Side-chain swaps in a minibinder against a microsporidian bis(5'-adenosyl)-triphosphatase

The target is bis(5'-adenosyl)-triphosphatase from Microsporidia, and the binder is a 63-residue helical miniprotein.

Target sequence: MKFGHIDIPEGHVVVKTANSFVFVNIRPFLRYHLLISPIRITKTLRDMTEAETADLFNTGKVCMKALEFYAKDFTMTLQDGEAAGQTVPHVHIHLIPRLPNDLKVNNDIYRKGALECNYDDDDRVRLNRSFEEMSKEASYLREKFLPYFQQDQFK

Starting binder: KPTMTKEDFEENVEWLAKQALRNEKNPFYKIGEEFKKQIGKDRKEAIEKAGEKFFEVYLKYYQ

Co-folded model of the target and the binder:
Amino acid sequence: MKFGHIDIPEGHVVVKTANSFVFVNIRPFLRYHLLISPIRITKTLRDMTEAETADLFNTGKVCMKALEFYAKDFTMTLQDGEAAGQTVPHVHIHLIPRLPNDLKVNNDIYRKGALECNYDDDDRVRLNRSFEEMSKEASYLREKFLPYFQQDQFK
Amino acid sequence: KPTMTKEDFEENVEWLAKQALRNEKNPFYKIGEEFKKQIGKDRKEAIEKAGEKFFEVYLKYYQ
């Protein structure tokens, strides 16, 4: 799968719908910090079709249901455009499960590099997760997600 | 309704411990501190014991 110019290995994809894919984060801010993108490389939300937009947000909603084994609350955010903080020019949702008091300052979810994609950060590449750790997480989540996406035969 | 099993907590222990230590008010904070002390002695036992305690606390807060 392509995320902007970045090749996302199939082993790092949790689920793929008709118009979207869900993948694990190379440097998650909190446990199970997922990314959700349209399959078509679109730079801004306004350039997405109605069907693509509906599928993207429905995929996010179903991911929340699939993650309820872990957390009841979620931060779901989208930075549309460079001025908003988009670093990869491809629409993506950050889906972040939230636990009580998981951050000392709740707004740190929007600061401290939490929403950076980190694929091109040469100075901090050692803070990224290994390929194998990402593959293990994606495989584990794929098993957890299967009942929630298997019902939808239109993917 | 939470469906996290004891095995699911064992899978998540290292992350939950690291995450909990970010905030003293985190309901898992004390488990995270104990895990940090024990991981250097016996990694497998530390994971299993912390997983059990995370599961117990989780049931109190998320049932």

The site spans target residues P28 to Y32, E68 to K72 and L99 to K104, mostly in loops, along with a helix bearing K136, E137, Y140 and K144. Nothing here is measured in a laboratory: all structures and outcomes are computed. Each mutant carries two swaps in the binder and is compared with the running best, initially the starting design.

Mutant 1 swaps K to I at position 25 and Y to F at position 58. Binder K25 rests against target N101, while Y58, in helix 3, hydrogen-bonds to the target backbone at F69. The pair is predicted to impair binding severely, and no reliable pose emerges. Phenylalanine lacks the bonding hydroxyl, though the loop swap could also be responsible.

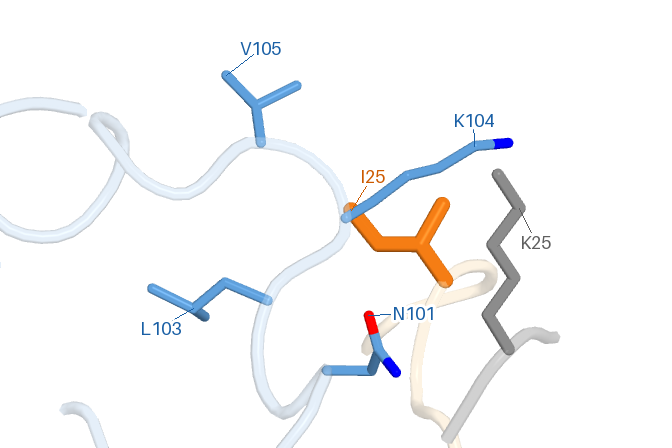
K to I at position 25 near target N101, L103 and K104, with the old side chain gray, the new one orange and target residues blue. Here and below, any dashes link polar atoms that lie close in one sampled model; a bond that most other predictions lack is treated as absent in the text.

Mutant 2 swaps D to K at position 8 and P to Y at position 27. D8, in helix 1, hydrogen-bonds to target Y140 and forms a salt bridge with K144; P27 grazes target P100. Predicted binding is greatly impaired, with no dependable placement. Putting lysine opposite K144 probably turns attraction into repulsion.

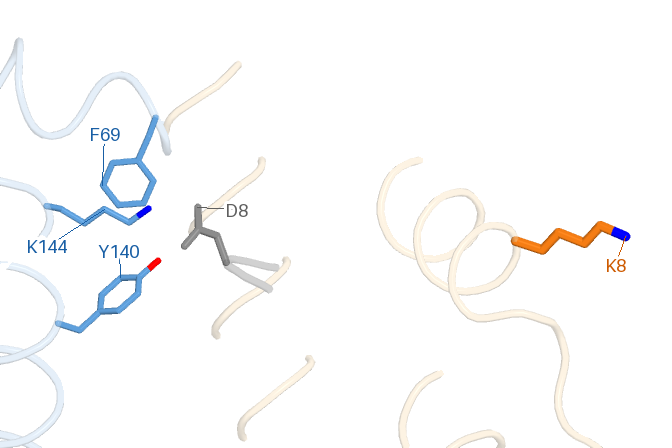
D to K at position 8, with target F69, Y140 and K144.

Mutant 3 swaps M to L at position 4 and R to K at position 22. M4 lies against target F69 and Y70, and R22 hydrogen-bonds to the target backbone at F29. Although conservative, the swaps are predicted to impair binding sharply and leave the pose uncertain. Methionine's flexibility or arginine's reach may matter more than general chemical class.

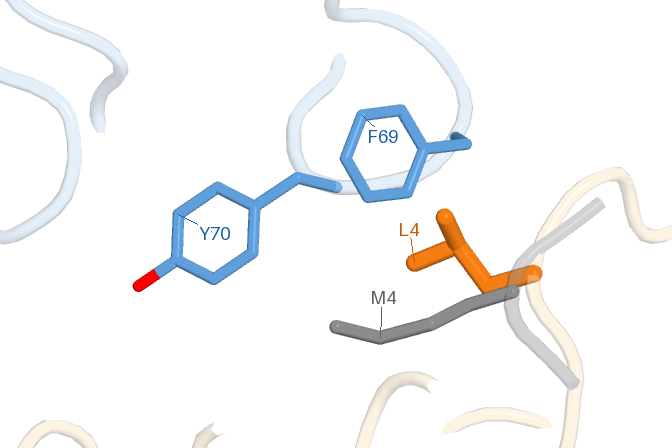
M to L at position 4, with target F69 and Y70.

Mutant 4 swaps Y to W at position 58 and Y to I at position 61. Y58 bonds to the backbone of target F69, whereas Y61 has no consistent partner. This mutant is predicted to improve binding and becomes the running best. W58 only brushes target F69 and Y70, and I61 only brushes P100, so the contacts do not explain the gain.

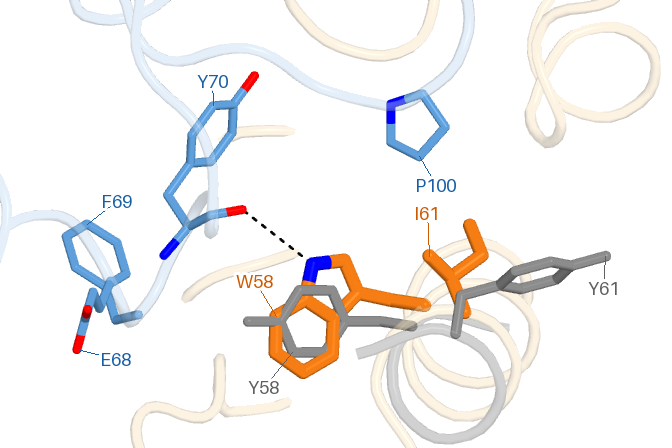
Y to W at position 58 and Y to I at position 61, with target E68, F69, Y70 and P100.

Mutant 5 swaps M to S at position 4 and Q to L at position 19. M4 packs against target F69 and Y70 and shares a backbone hydrogen bond with F69; Q19 lies on target L30 and bonds to the R31 backbone. Binding is predicted to suffer badly, and no convincing pose is found. Serine offers little nonpolar surface and leucine has no amide, so either could be the cause.

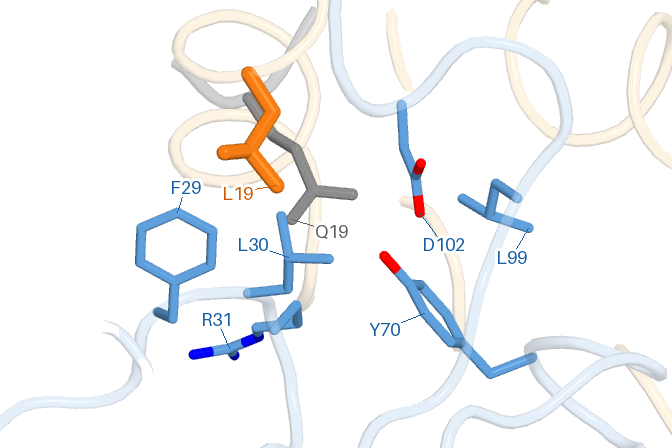
Q to L at position 19, with target F29, L30 and R31.

Mutant 6 swaps N to D at position 23 and Y to H at position 62. Loop residue N23 bonds to the backbone of target N101 and L103 and touches L103 and K104; Y62 lies against target K72 and L99. The prediction is a large impairment, without a trustworthy pose. Aspartate cannot donate hydrogen bonds as asparagine does, and histidine's smaller ring may pack less well.

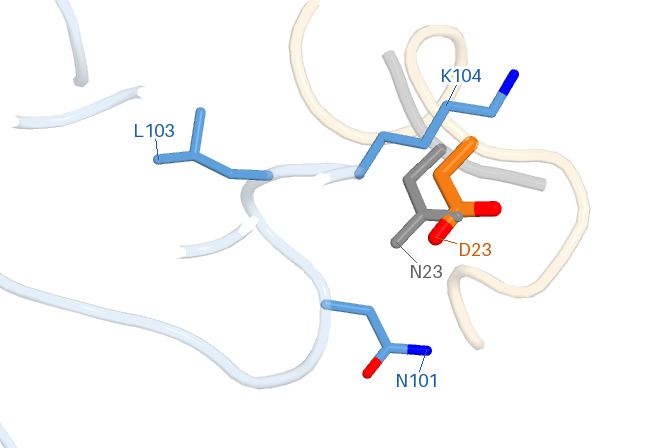
N to D at position 23, with target N101, L103 and K104.

Mutant 7 swaps N to W at position 12 and N to Y at position 26. N12 hydrogen-bonds to target R31 and Y32 and packs against Y32 and Y70; N26 skims target P100 to D102. These swaps are predicted to impair binding heavily, leaving the placement unresolved. Tryptophan may be too bulky for the space beside R31.

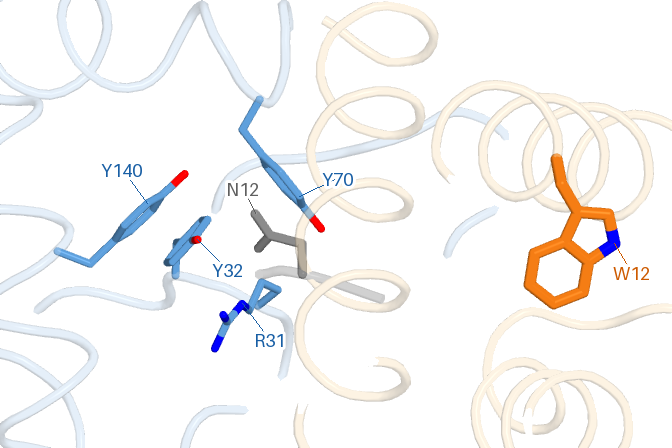
N to W at position 12, with target R31, Y32, Y70 and Y140.

Mutant 8 swaps D to I at position 8 and W to E at position 15. D8 engages target Y140 and K144, and W15 covers target P28, L30 and R31. Predicted binding falls steeply, and no credible pose results. The mutant gives up both polar bonding and a broad nonpolar surface, and either loss could account for this.

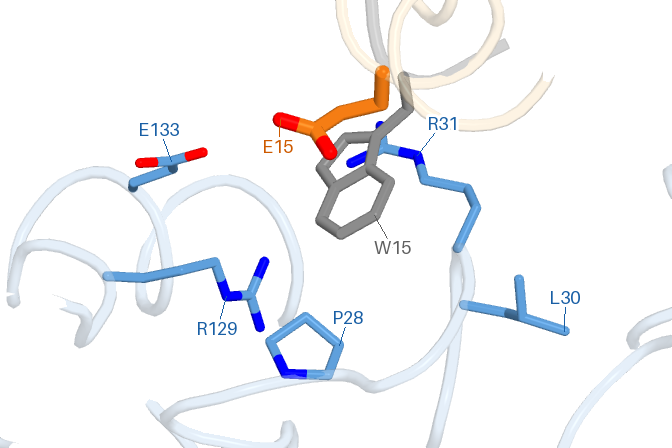
W to E at position 15, with target P28, L30, R31, R129 and E133.

Mutant 9 swaps E to V at position 11 and P to G at position 27. E11 forms a salt bridge with target K136 and leans on Y140; P27 rests on target P100. A major impairment of binding is predicted, with the pose in doubt. Valine cannot pair with lysine, and glycine may loosen the binder's loop.

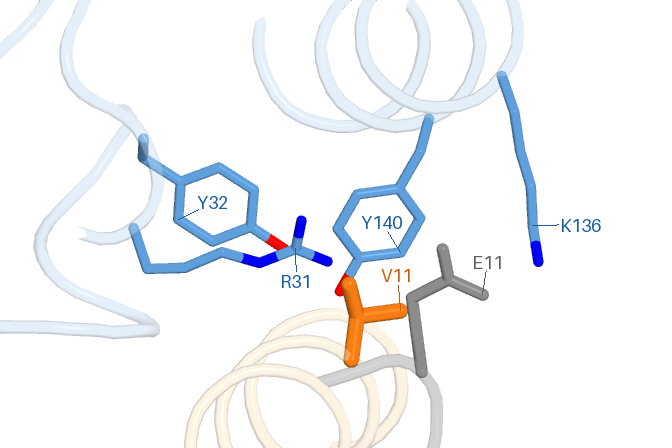
E to V at position 11, with target R31, Y32, K136 and Y140.

Mutant 10 swaps N to D at position 12 and W to M at position 15. N12 contacts target R31, Y32 and Y70, while W15 spans target P28, L30 and R31. The swaps are predicted to improve binding and join the running best. The pose shifts: D12 forms a salt bridge with R31, despite the like charge of target E137 nearby, and M15 packs against R31. Binder D8 gains a backbone hydrogen bond to R31 but loses its salt bridge with K144. Closer engagement of R31 plausibly outweighs the losses, though neither swap can be credited alone.

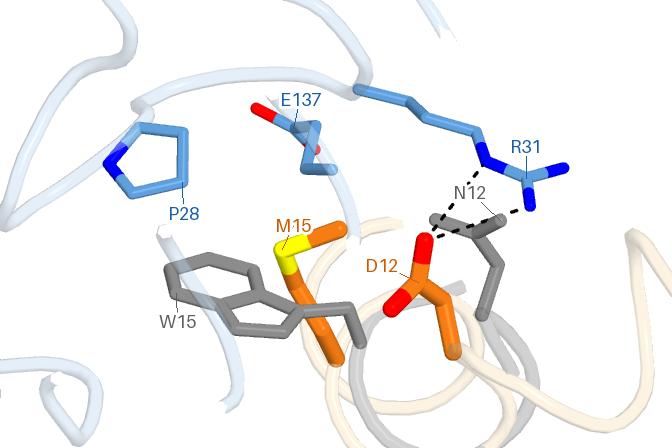
N to D at position 12 and W to M at position 15, with target P28, R31 and E137.

Mutant 11 swaps M to L at position 15 and R to Q at position 22. M15 lies along target R31, and R22 packs against target F29 and bonds to its backbone. The pair is predicted to impair binding greatly. L15 contacts target P28 instead of R31, and Q22 leaves F29 and merely grazes R111. As in mutant 3, a shorter side chain at position 22 may fail to reach F29.

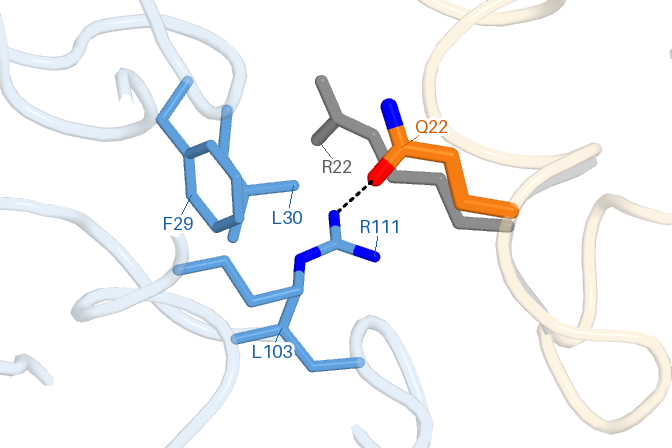
R to Q at position 22, with target F29, L30, L103 and R111.

Mutant 12 swaps L to F at position 16 and Q to M at position 19. L16 touches target R31, while Q19 bonds to the target backbone at F29 and R31 and lies on L30. Predicted binding is much impaired. F16 adds contact with target Y70 and M19 packs against P28, L30 and R31, but position 19 loses its hydrogen bonds, as does binder D8 with R31. Together with mutant 5, this suggests that nonpolar packing cannot replace the glutamine amide.

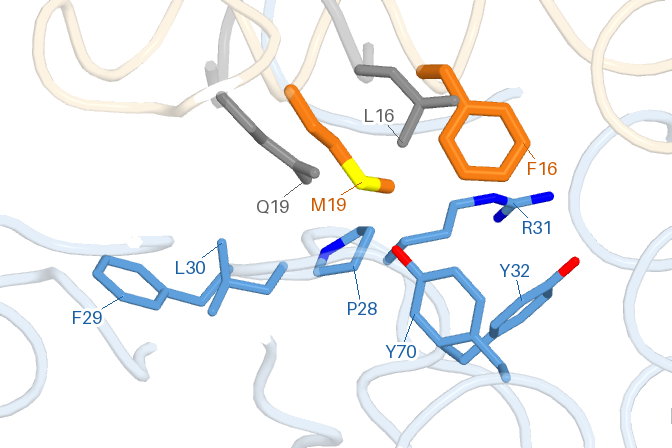
Q to M at position 19 and L to F at position 16, with target P28 to Y32 and Y70.

Mutant 13 swaps T to N at position 3 and V to A at position 13. T3 lightly touches target F69 and K144, and V13 has no lasting target contact. Binding is predicted to improve, and both swaps are carried forward. The backbone of N3 hydrogen-bonds to K144 and to the F69 backbone, binder W58 gains packing against target L99, and A13 remains off the interface. Asparagine may help shape the binder's N-terminal loop, although an indirect effect of alanine is possible.

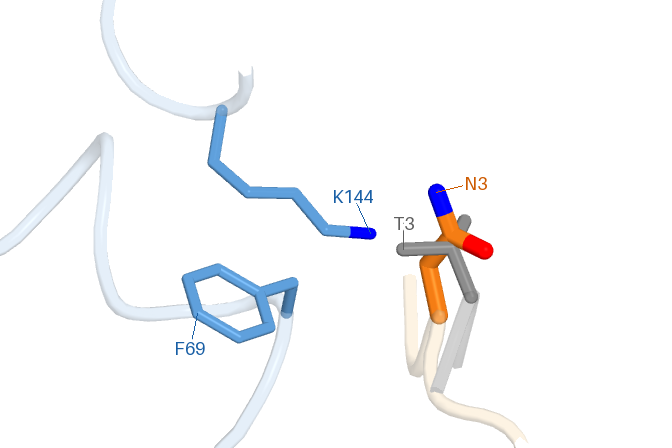
T to N at position 3, with target F69 and K144.

Mutant 14 swaps N to L at position 3 and W to Y at position 58. N3 bonds through its backbone to target F69 and K144; W58 bonds to the target Y70 backbone and packs against Y70 and L99. The mutant is predicted to impair binding substantially. L3 keeps the K144 bond but only packs against F69. Y58 bonds to the F69 backbone and still touches Y70, but both it and binder I61 lose L99. Tryptophan's larger ring may better bridge Y70 and L99.

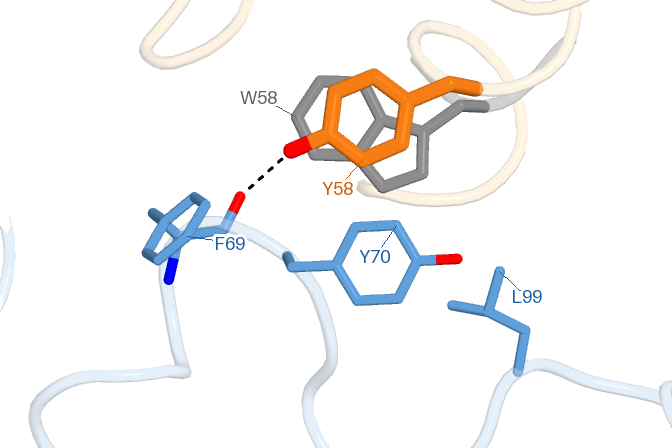
W to Y at position 58, with target F69, Y70 and L99.

Mutant 15 swaps N to Q at position 23 and I to D at position 61. N23 bonds to the backbone of target N101 and L103, and I61 packs against target L99. A large loss of binding is predicted. Q23 bonds to target D108 instead, D61 just skims P100, and binder F28 also loses L99. Glutamine seems too long for the original bonds, and a carboxylate is a poor partner for leucine.

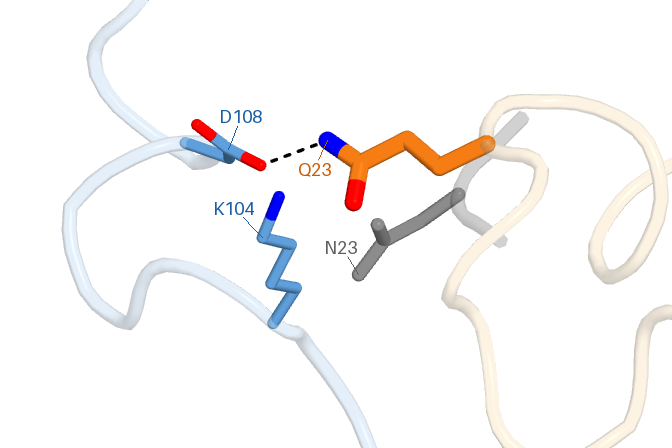
N to Q at position 23, with target K104 and D108.

Mutant 16 swaps P to R at position 27 and I to A at position 61. P27 brushes target P100 and N101, while I61 sits against target L99. Modelled binding is severely impaired, and the pose is indeterminate. Alanine may be too short to reach L99, and this further loss without P27 hints that proline supports the loop's shape.

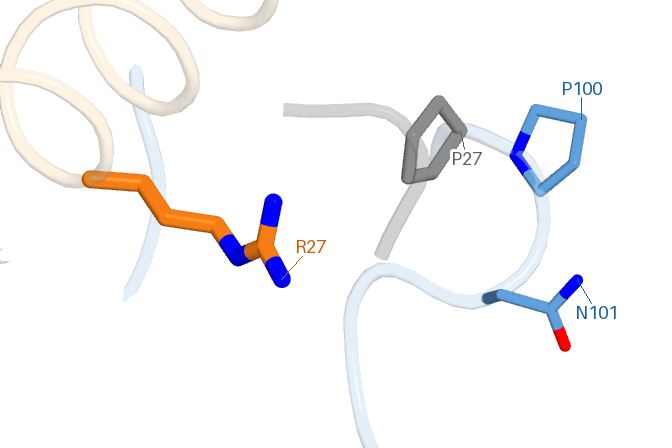
P to R at position 27, with target P100 and N101.

Mutant 17 swaps N to M at position 26 and Y to W at position 62. N26 grazes target N101 and D102; Y62 packs against target E68 and Y70 to K72, bonding to the E68 backbone and, through its own backbone, to K72. The swaps are predicted to impair binding markedly, with no reliable pose. Tryptophan may not fit where tyrosine does, though the loss of N26 could contribute.

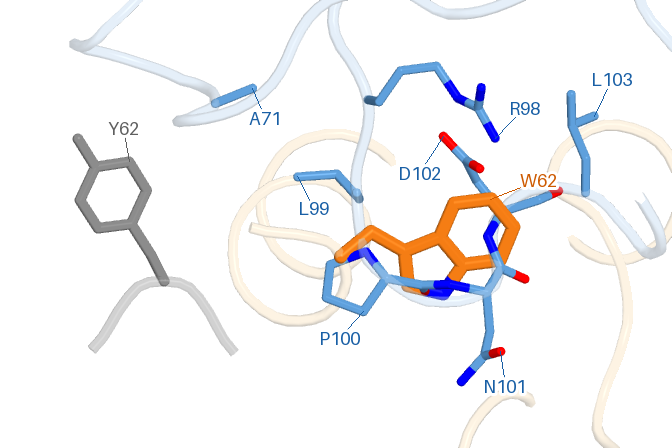
N to M at position 26 and Y to W at position 62 are this mutant's swaps, and the latter is shown with target A71 and R98 to L103.

The best design overall is mutant 13, which combines the swaps of mutants 4, 10 and 13. It is predicted to bind far better than the start, and its interface is modelled with confidence.

Final binder: KPNMTKEDFEEDAEMLAKQALRNEKNPFYKIGEEFKKQIGKDRKEAIEKAGEKFFEVWLKIYQ

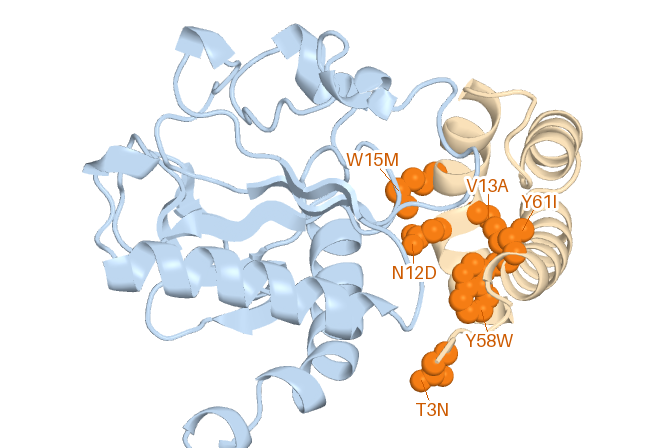
The whole final complex, with the target pale blue, the binder pale orange and side chains that differ from the start as orange spheres.

Because swaps come in pairs, preferences at single positions remain inferences. The predictions favor surrounding target R31 with an acidic residue at binder position 12 and nonpolar side chains at 9, 15 and 16. They favor acids at 8 and 11, facing target Y140 and K136, and side chains that hydrogen-bond to the target's loop backbones: Q19, R22 and N23. Around target F69, Y70 and L99, they favor hydrophobic and aromatic packing from binder M4, F28, W58, I61 and Y62, with N3 bonding through its backbone. They disfavor a positive charge at 8, a bulky ring at 12, nonpolar residues at 19, a small or charged residue at 61, and replacement of P27. Even similar side chains at 4, 22, 23 and 62 accompany large predicted losses, so length and bonding geometry appear to matter as much as chemical class.